User: The site on the bacterial adaptor protein ClpS mixes exposed hydrophobic helix faces with histidines and an acidic loop. How can a nanobody cover the greasy parts while satisfying the polar groups beside them?
Target: MKTELFPHLETIGEPESDTATIERFDAIEDNFAKAGNGYRVLLYNDDHTEVDDVIKQIIKATQCSVDKAVQIMLEAHHKGRAICYRGAREKCQKVALVLREIRLQCEVDCD
Starting nanobody: EVQLVESGGGLVQPGGSLRLSCAASGYTSRLVYTGWYRQAPGKGREFVAAIYALDYTEYADSVKGRFTISRDNSKNTVYLQMNSLRAEDTAVYYCAAEGYGSPGKIYWGQGTQVTVSS

Predicted complex (target, then binder):
Amino acid sequence: MKTELFPHLETIGEPESDTATIERFDAIEDNFAKAGNGYRVLLYNDDHTEVDDVIKQIIKATQCSVDKAVQIMLEAHHKGRAICYRGAREKCQKVALVLREIRLQCEVDCD
Amino acid sequence: EVQLVESGGGLVQPGGSLRLSCAASGYTSRLVYTGWYRQAPGKGREFVAAIYALDYTEYADSVKGRFTISRDNSKNTVYLQMNSLRAEDTAVYYCAAEGYGSPGKIYWGQGTQVTVSS
């Protein structure tokens, strides 16, 4: 059940979702079971991009499911920003480049 | 702004079907979802179904398998096909939508009555 990012899916009075902050990176490894890469891509909401385009671009950039892309967009909508990808620096930079193809606002950081 | 107008409500026998429509006007390309809530007498509004970008859908557990939400973008209209209706489905059904970038601001229709009675 997706009540944290979809407060309207249960009742109007459902609690708002919360989000976690990425704190540190001390070691970065690609595609490992113990992924501790330390980089993330932050997607910010905006006031001009069509919603279908936001979702399509998140999927293109991160290769996530539609469900996950909707979750990311809803978090950016409710919190102003959302973490849309975690991984190695080079992959995060590629993700950000794809998001920027349609002028989505995003940031790569190491916190 | 967005305006939502529901239609298709009415009286139906248990086991019957109805199709509700929600016609949207205004700037709809930034809607996060369009969906349906319902309110039975003496109860709060409860979620029924929603449709998101790329036709991703969500349903309340109580209606899964019986109700189907869909969209016709050429008419800017969202539909709720309600099959196998039960007395407990009796309620006013409201179309609702939320615009991206304005959390907590929900556009509501005026509602359409569905009554399931033998």

Advisor: It has to match both shape and charge. Initially, the binder's CDR1 lies along target residues D46 to V51, CDR2 covers the helices bearing D52 and V70, and CDR3 meets H77. Numbering is sequential along each chain, not by an antibody scheme. Every structure and binding outcome here is computed, with nothing measured.

User: Taking the starting design as the incumbent, the best so far, does replacing the binder's S with N at position 102 strengthen binding?

Advisor: No, predicted binding is about the same. Both side chains only graze target H77 from CDR3. A few hydrophobic contacts elsewhere lapse without evident cost, and the incumbent stays.

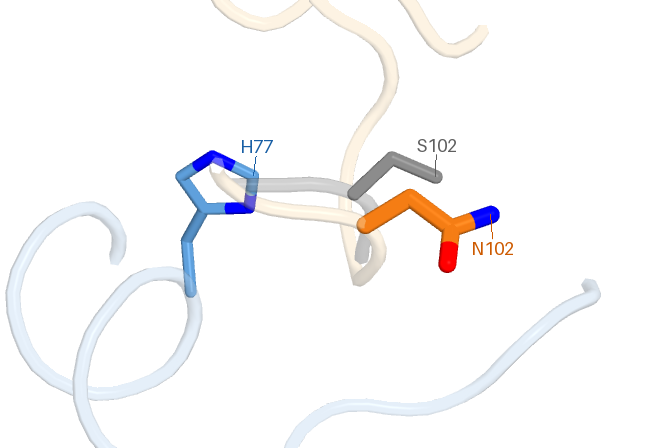
S to N at position 102 beside target H77, with the old side chain gray, the new one orange and target residues blue. In every panel, a dashed line is a polar contact in that particular model; a bond that most other predictions lack is treated as absent in the text.

User: Would a mutant with L to T at position 54 and Y to W at position 56 lose grip?

Advisor: Yes, its predicted grip loosens, and no reliable pose emerges. In the incumbent's CDR2, L54 rests on target I55, K56 and V66, while Y56 covers target V66, D67 and V70 and hydrogen-bonds to D67. Threonine offers less hydrophobic surface and tryptophan lacks the hydroxyl, so either could be responsible.

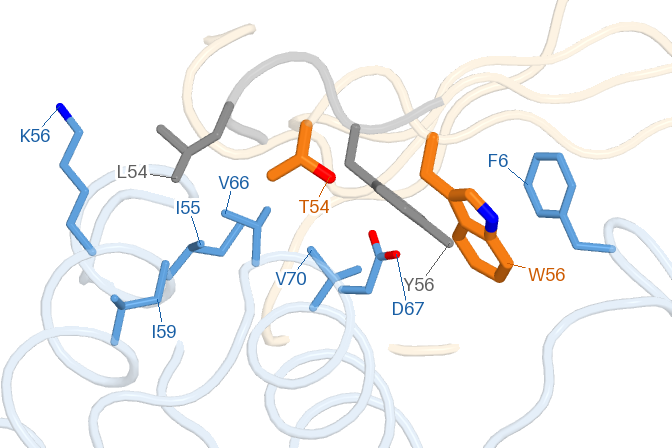
The replacements at positions 54 and 56, with target I55, K56, V66, D67 and V70.

User: Is G to N at position 101 favourable or unfavourable for binding?

Advisor: Unfavourable in the prediction, with no dependable placement. The binder's G101 hydrogen-bonds through its backbone to target H77. Asparagine may crowd that close approach or strain the CDR3 loop.

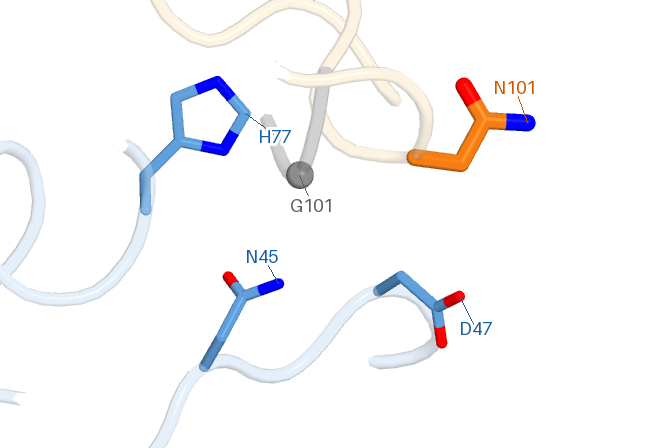
G to N at position 101, with target N45, D47 and H77.

User: How do Y to L at position 52 and Y to G at position 100 change affinity?

Advisor: They probably lower it, and the modelled docking becomes uncertain. The binder's Y52 touches target F6, H8 and V70, hydrogen-bonding to H8, and its Y100 lies against target N45, V51, M73 and H77. Two broad rings vanish together, so their contributions cannot be separated.

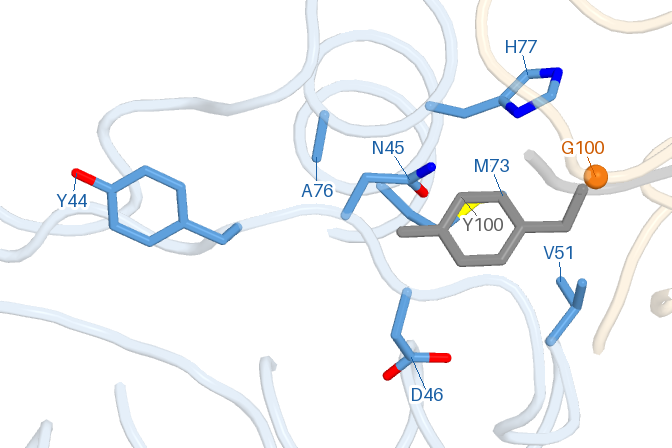
Y to G at position 100, with target N45, V51, M73 and H77.

User: Would L to F at position 31 with G to S at position 101 help or hurt?

Advisor: Neither, according to the prediction. Binder position 31 skims target V51 either way, while S101 gives up the bond to target H77 and brushes D47. The binder's S29 and R30 lose backbone bonds to the target, but its L54 and Y100 gain others, which may compensate. The incumbent stays.

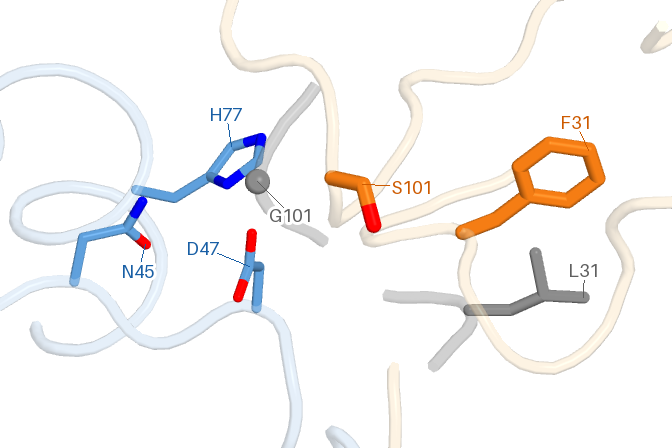
The mutant with F at 31 and S at 101, near target N45, D47 and H77.

User: Does E to Q at position 58 bring stronger binding?

Advisor: No, computed binding matches the incumbent's. The CDR2 glutamate hardly reaches target L9, whereas glutamine hydrogen-bonds to the backbone of target E4, and binder F47 gains contact with target L5. These additions near the target's N terminus seem worth little, and the replacement is dropped.

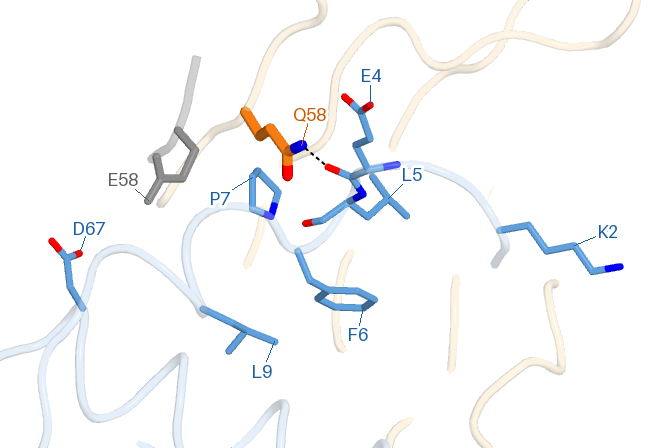
E to Q at position 58, with target E4, L5 and L9.

User: Would V to I at position 32 loosen the grip?

Advisor: No, the predicted grip tightens. Both residues sit in CDR1 against target M73, L74 and H77, so isoleucine's extra carbon plausibly fills the same largely hydrophobic patch more snugly. This mutant becomes the incumbent.

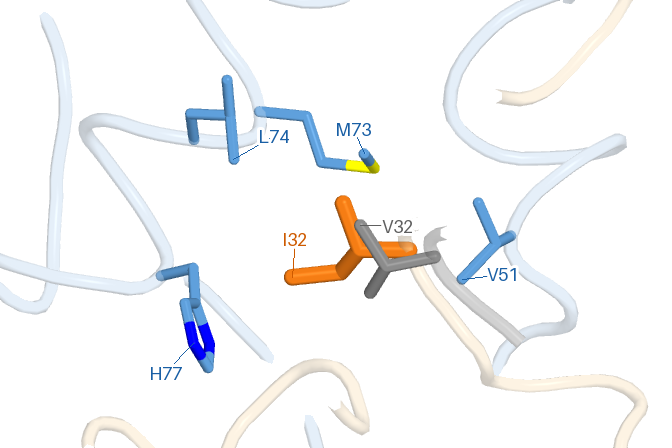
V to I at position 32, with target M73, L74 and H77.

User: Are S to G at position 29 and T to M at position 34 favourable or unfavourable together?

Advisor: Strongly favourable, as modelled. Binder G29 keeps the backbone hydrogen bond with target V51 but sheds serine's contact with target E50. Binder Y27 now lies against E50 and hydrogen-bonds to it, and framework K75 forms a salt bridge with target D52. Position 34 has no stable target contact before or after. Glycine may let CDR1 settle closer, or methionine may support it from within; neither is isolated. Both enter the incumbent.

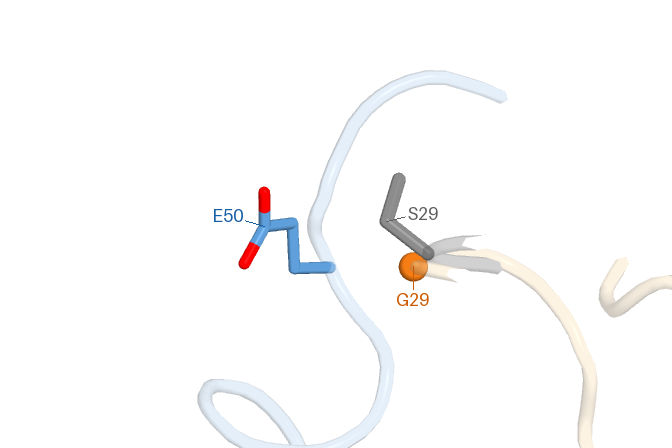
S to G at position 29, beside target E50.

User: How do A to S at position 53 and S to N at position 102 change affinity?

Advisor: They probably raise it. In CDR2, serine keeps alanine's contacts with target D52 and I55 and adds a hydrogen bond to the D52 carboxylate. Binder position 102 still only grazes target H77. Since that replacement looked neutral alone in the starting design, serine is the likelier cause. Both are carried forward.

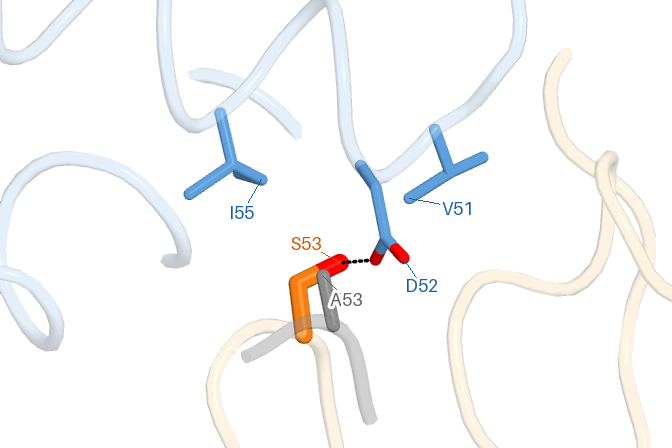
A to S at position 53, with target V51, D52 and I55.

User: Would Y to F at position 27 with Y to R at position 56 help or hurt?

Advisor: They are predicted to hurt badly, leaving no trustworthy pose. Phenylalanine lacks the hydroxyl for binder Y27's bond to target E50. Arginine could in principle pair with target D67, but replaces a ring that also covers target V66 and V70. Either loss may matter.

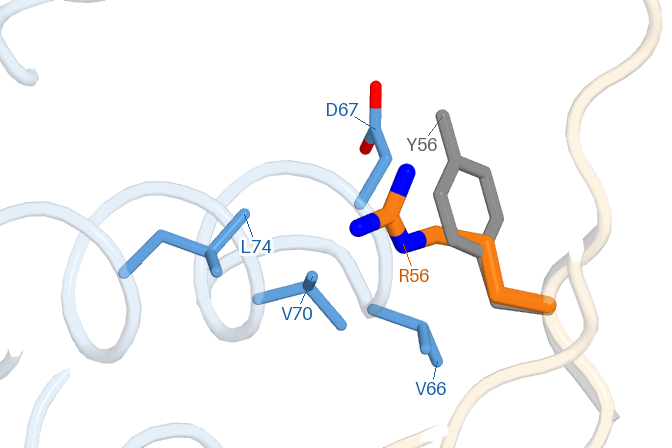
Y to R at position 56, overlaid on the incumbent's pose, with target V66, D67 and V70.

User: Do Y to F at position 100 and G to F at position 101 strengthen binding?

Advisor: No, predicted binding weakens sharply, and the mutant finds no convincing placement. Binder position 100 keeps a ring but loses its hydroxyl, while 101 gains a bulky group where the backbone meets target H77. Crowding would fit the earlier asparagine result, though this pair cannot establish it.

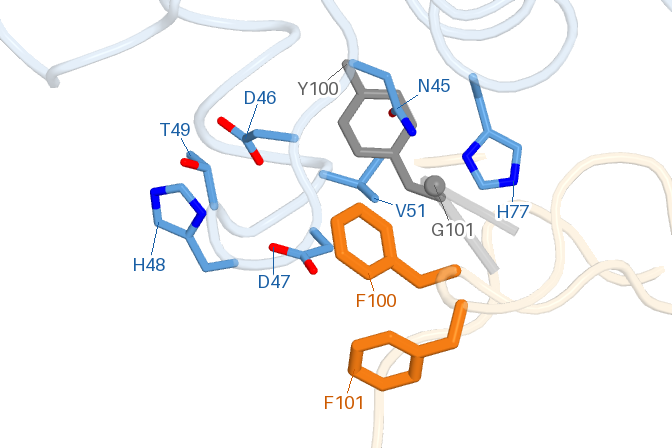
Phenylalanine replacements at positions 100 and 101, with target N45, V51 and H77.

User: Would Y to W at position 100 with P to Q at position 103 lose grip?

Advisor: Yes, the modelled grip loosens greatly. Tryptophan still meets target V51, M73 and H77 and bonds to the T49 backbone, but glutamine loses proline's contact with H77. The binder shifts, breaking the bonds from its Y27, G29 and R30 to target E50, V51 and D46. A larger ring or a floppier CDR3 could be the cause.

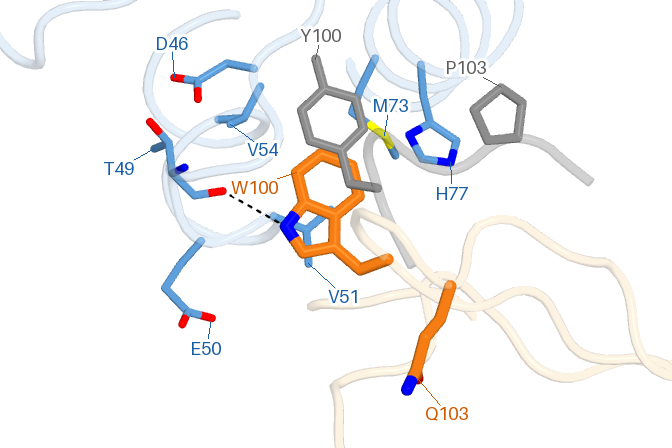
The replacements at positions 100 and 103, with target T49, V51, M73 and H77.

User: Are L to V at position 31 and S to T at position 53 favourable or unfavourable?

Advisor: Unfavourable, by prediction. Binder position 31 still scarcely touches target V51. Threonine has a hydroxyl too, yet loses serine's bond to target D52 and only skims its neighbours as CDR2 contacts rearrange. Its methyl may be awkward here, though valine could also contribute.

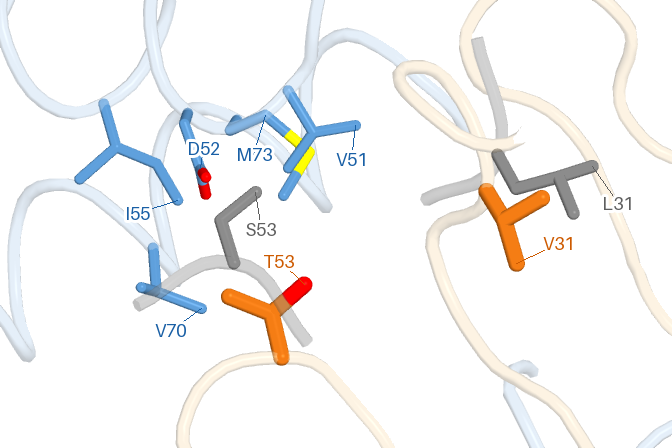
The mutant with V at 31 and T at 53, near target V51, D52 and I55.

User: How do S to P at position 53 and L to N at position 54 change affinity?

Advisor: They probably lower it greatly. Proline touches target V51 but cannot donate a bond to D52, and polar asparagine abandons leucine's contacts with target K56 and V66, barely reaching V70. The pose moves, also separating binder Y27 from target E50 and binder K75 from target D52.

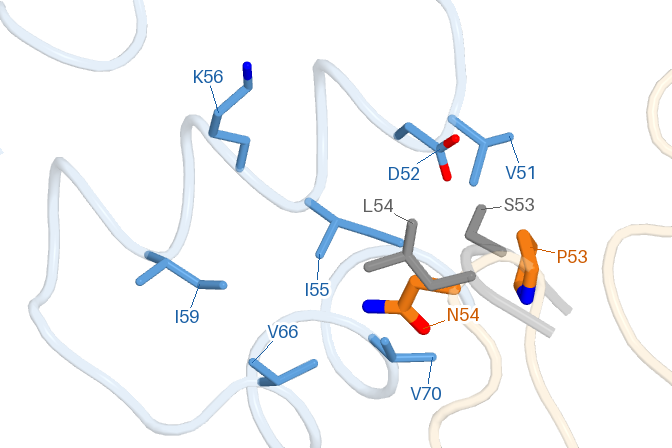
The replacements at positions 53 and 54, with target V51, D52, K56, V66 and V70.

User: Would S to D at position 53 with G to D at position 101 help or hurt?

Advisor: They are expected to hurt severely, and no reliable complex forms in the prediction. One new carboxylate replaces the binder's hydrogen-bond donor to target D52, and the other replaces the glycine at target H77, near the acidic loop. Repulsion is plausible at either place.

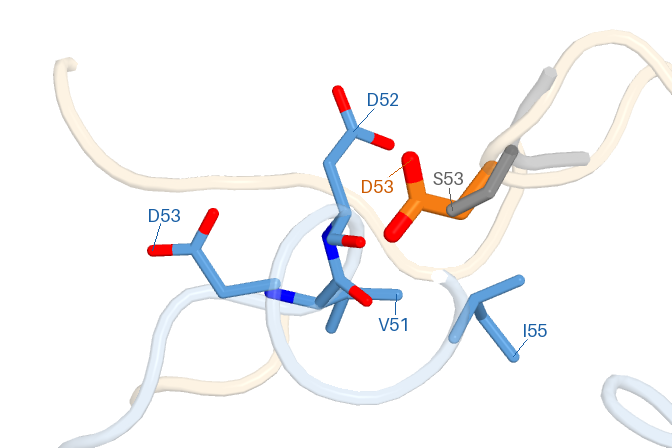
S to D at position 53, overlaid on the incumbent's pose, with target D52, D53 and I55.

User: Does L to F at position 31 alone strengthen binding?

Advisor: No, predicted binding is much weaker. Either residue merely brushes target V51, yet the pose shifts and binder Y27, G29 and R30 lose bonds, despite new contacts with target D52 and H78. Direct contacts at 31 don't explain this. Phenylalanine was tolerated alongside S101 in the starting design, so its effect may depend on the surrounding loops.

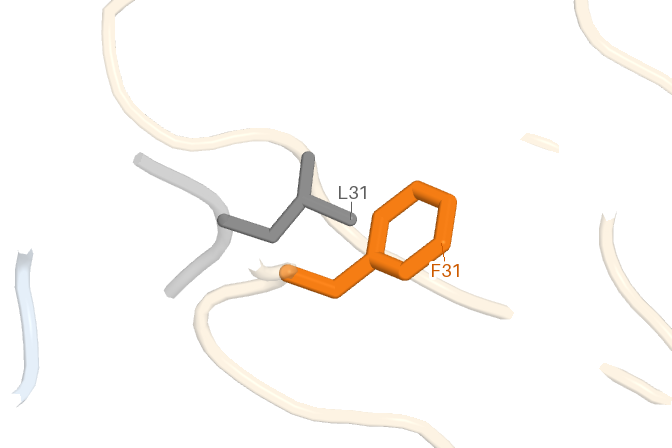
L to F at position 31, with no target residue close enough to draw.

User: Would Y to W at position 27 with Y to T at position 100 loosen the grip?

Advisor: Yes, greatly, in the prediction. Tryptophan loses the hold on target E50, and threonine touches only target D47 instead of spanning N45, V51, M73 and H77. Binder R30 also loses its salt bridge with target D46, and its new backbone bonds apparently fail to compensate.

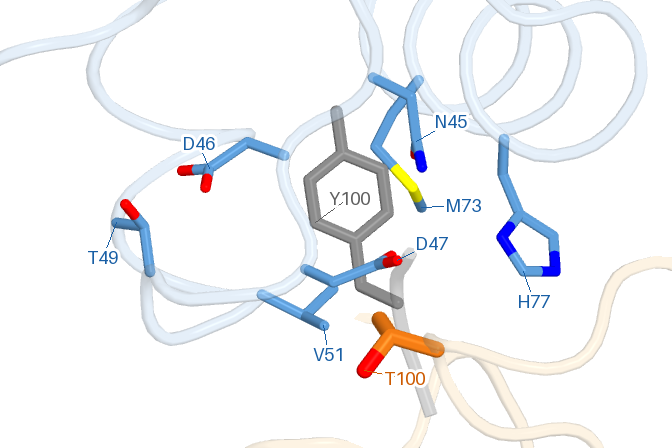
Y to T at position 100, with target D47, V51, M73 and H77.

User: Are Y to H at position 33 and Y to E at position 56 favourable or unfavourable?

Advisor: Very unfavourable as computed, with no settled pose. In the incumbent, binder Y33 has no lasting target contact, whereas Y56 covers target V66, D67 and V70. Glutamate removes that ring and puts a negative charge near D67, making it the likelier culprit, though histidine might disturb the binder's fold.

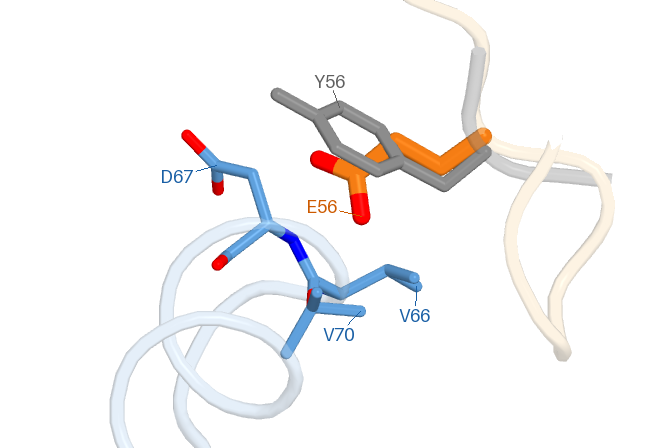
Y to E at position 56, overlaid on the incumbent's pose, with target V66, D67 and V70.

User: How does R to K at position 30 change affinity?

Advisor: It probably lowers it sharply. The binder's arginine forms a salt bridge with target D46, bonds to the backbones of D46 and T49, and lies along D47 and H48. Lysine only rests against target E50. Charge alone seems insufficient: the flat guanidinium group can donate several hydrogen bonds in a geometry lysine cannot match.

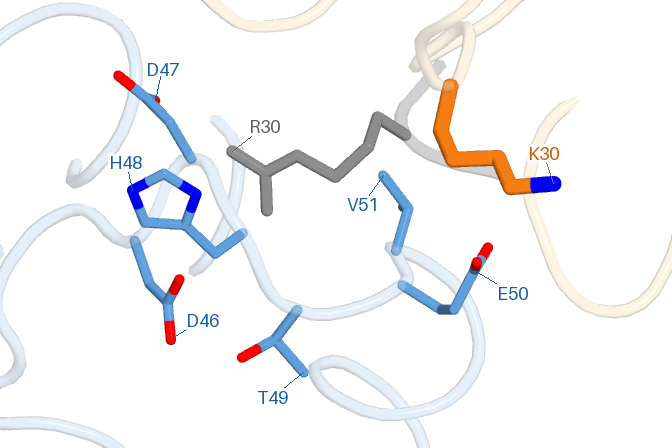
R to K at position 30, with target residues D46 to V51.

User: Which design comes out best, and what does this target want?

Advisor: The best carries S to G at position 29, V to I at 32, T to M at 34, A to S at 53 and S to N at 102. It is predicted to bind far better than the start, with a confidently modelled interface.
Final nanobody: EVQLVESGGGLVQPGGSLRLSCAASGYTGRLIYMGWYRQAPGKGREFVAAIYSLDYTEYADSVKGRFTISRDNSKNTVYLQMNSLRAEDTAVYYCAAEGYGNPGKIYWGQGTQVTVSS

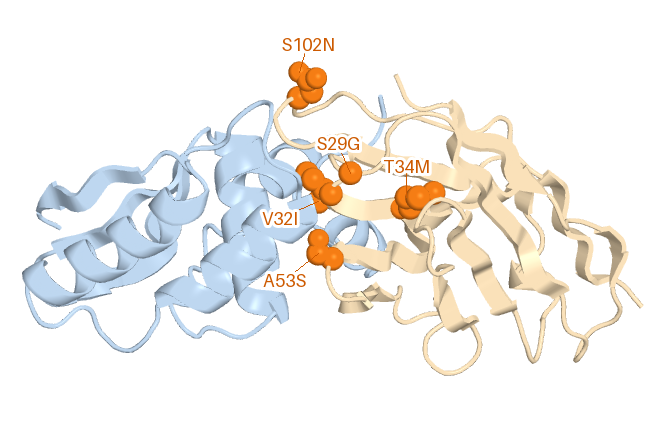
The final complex, with the target pale blue, the binder pale orange and side chains changed from the start as orange spheres.

The predictions favour hydrogen-bond donors facing the target's acids: binder R30 at the D46 loop, Y27 at E50, and S53 and K75 at D52. They favour hydrophobic cover on the helices: binder I32 on target M73 and L74, L54 and Y56 around target V66, and Y100 spanning target V51, M73 and H77. Glycines at binder positions 29 and 101 suit close backbone bonds to target V51 and H77.

They argue against lysine at binder position 30, asparagine at 101 and, in this design, phenylalanine at 31. Evidence from paired replacements is less direct, but it discourages acidic side chains facing the target's carboxylates, bulk at 53 or 101, and giving up the tyrosines at 27, 56 and 100.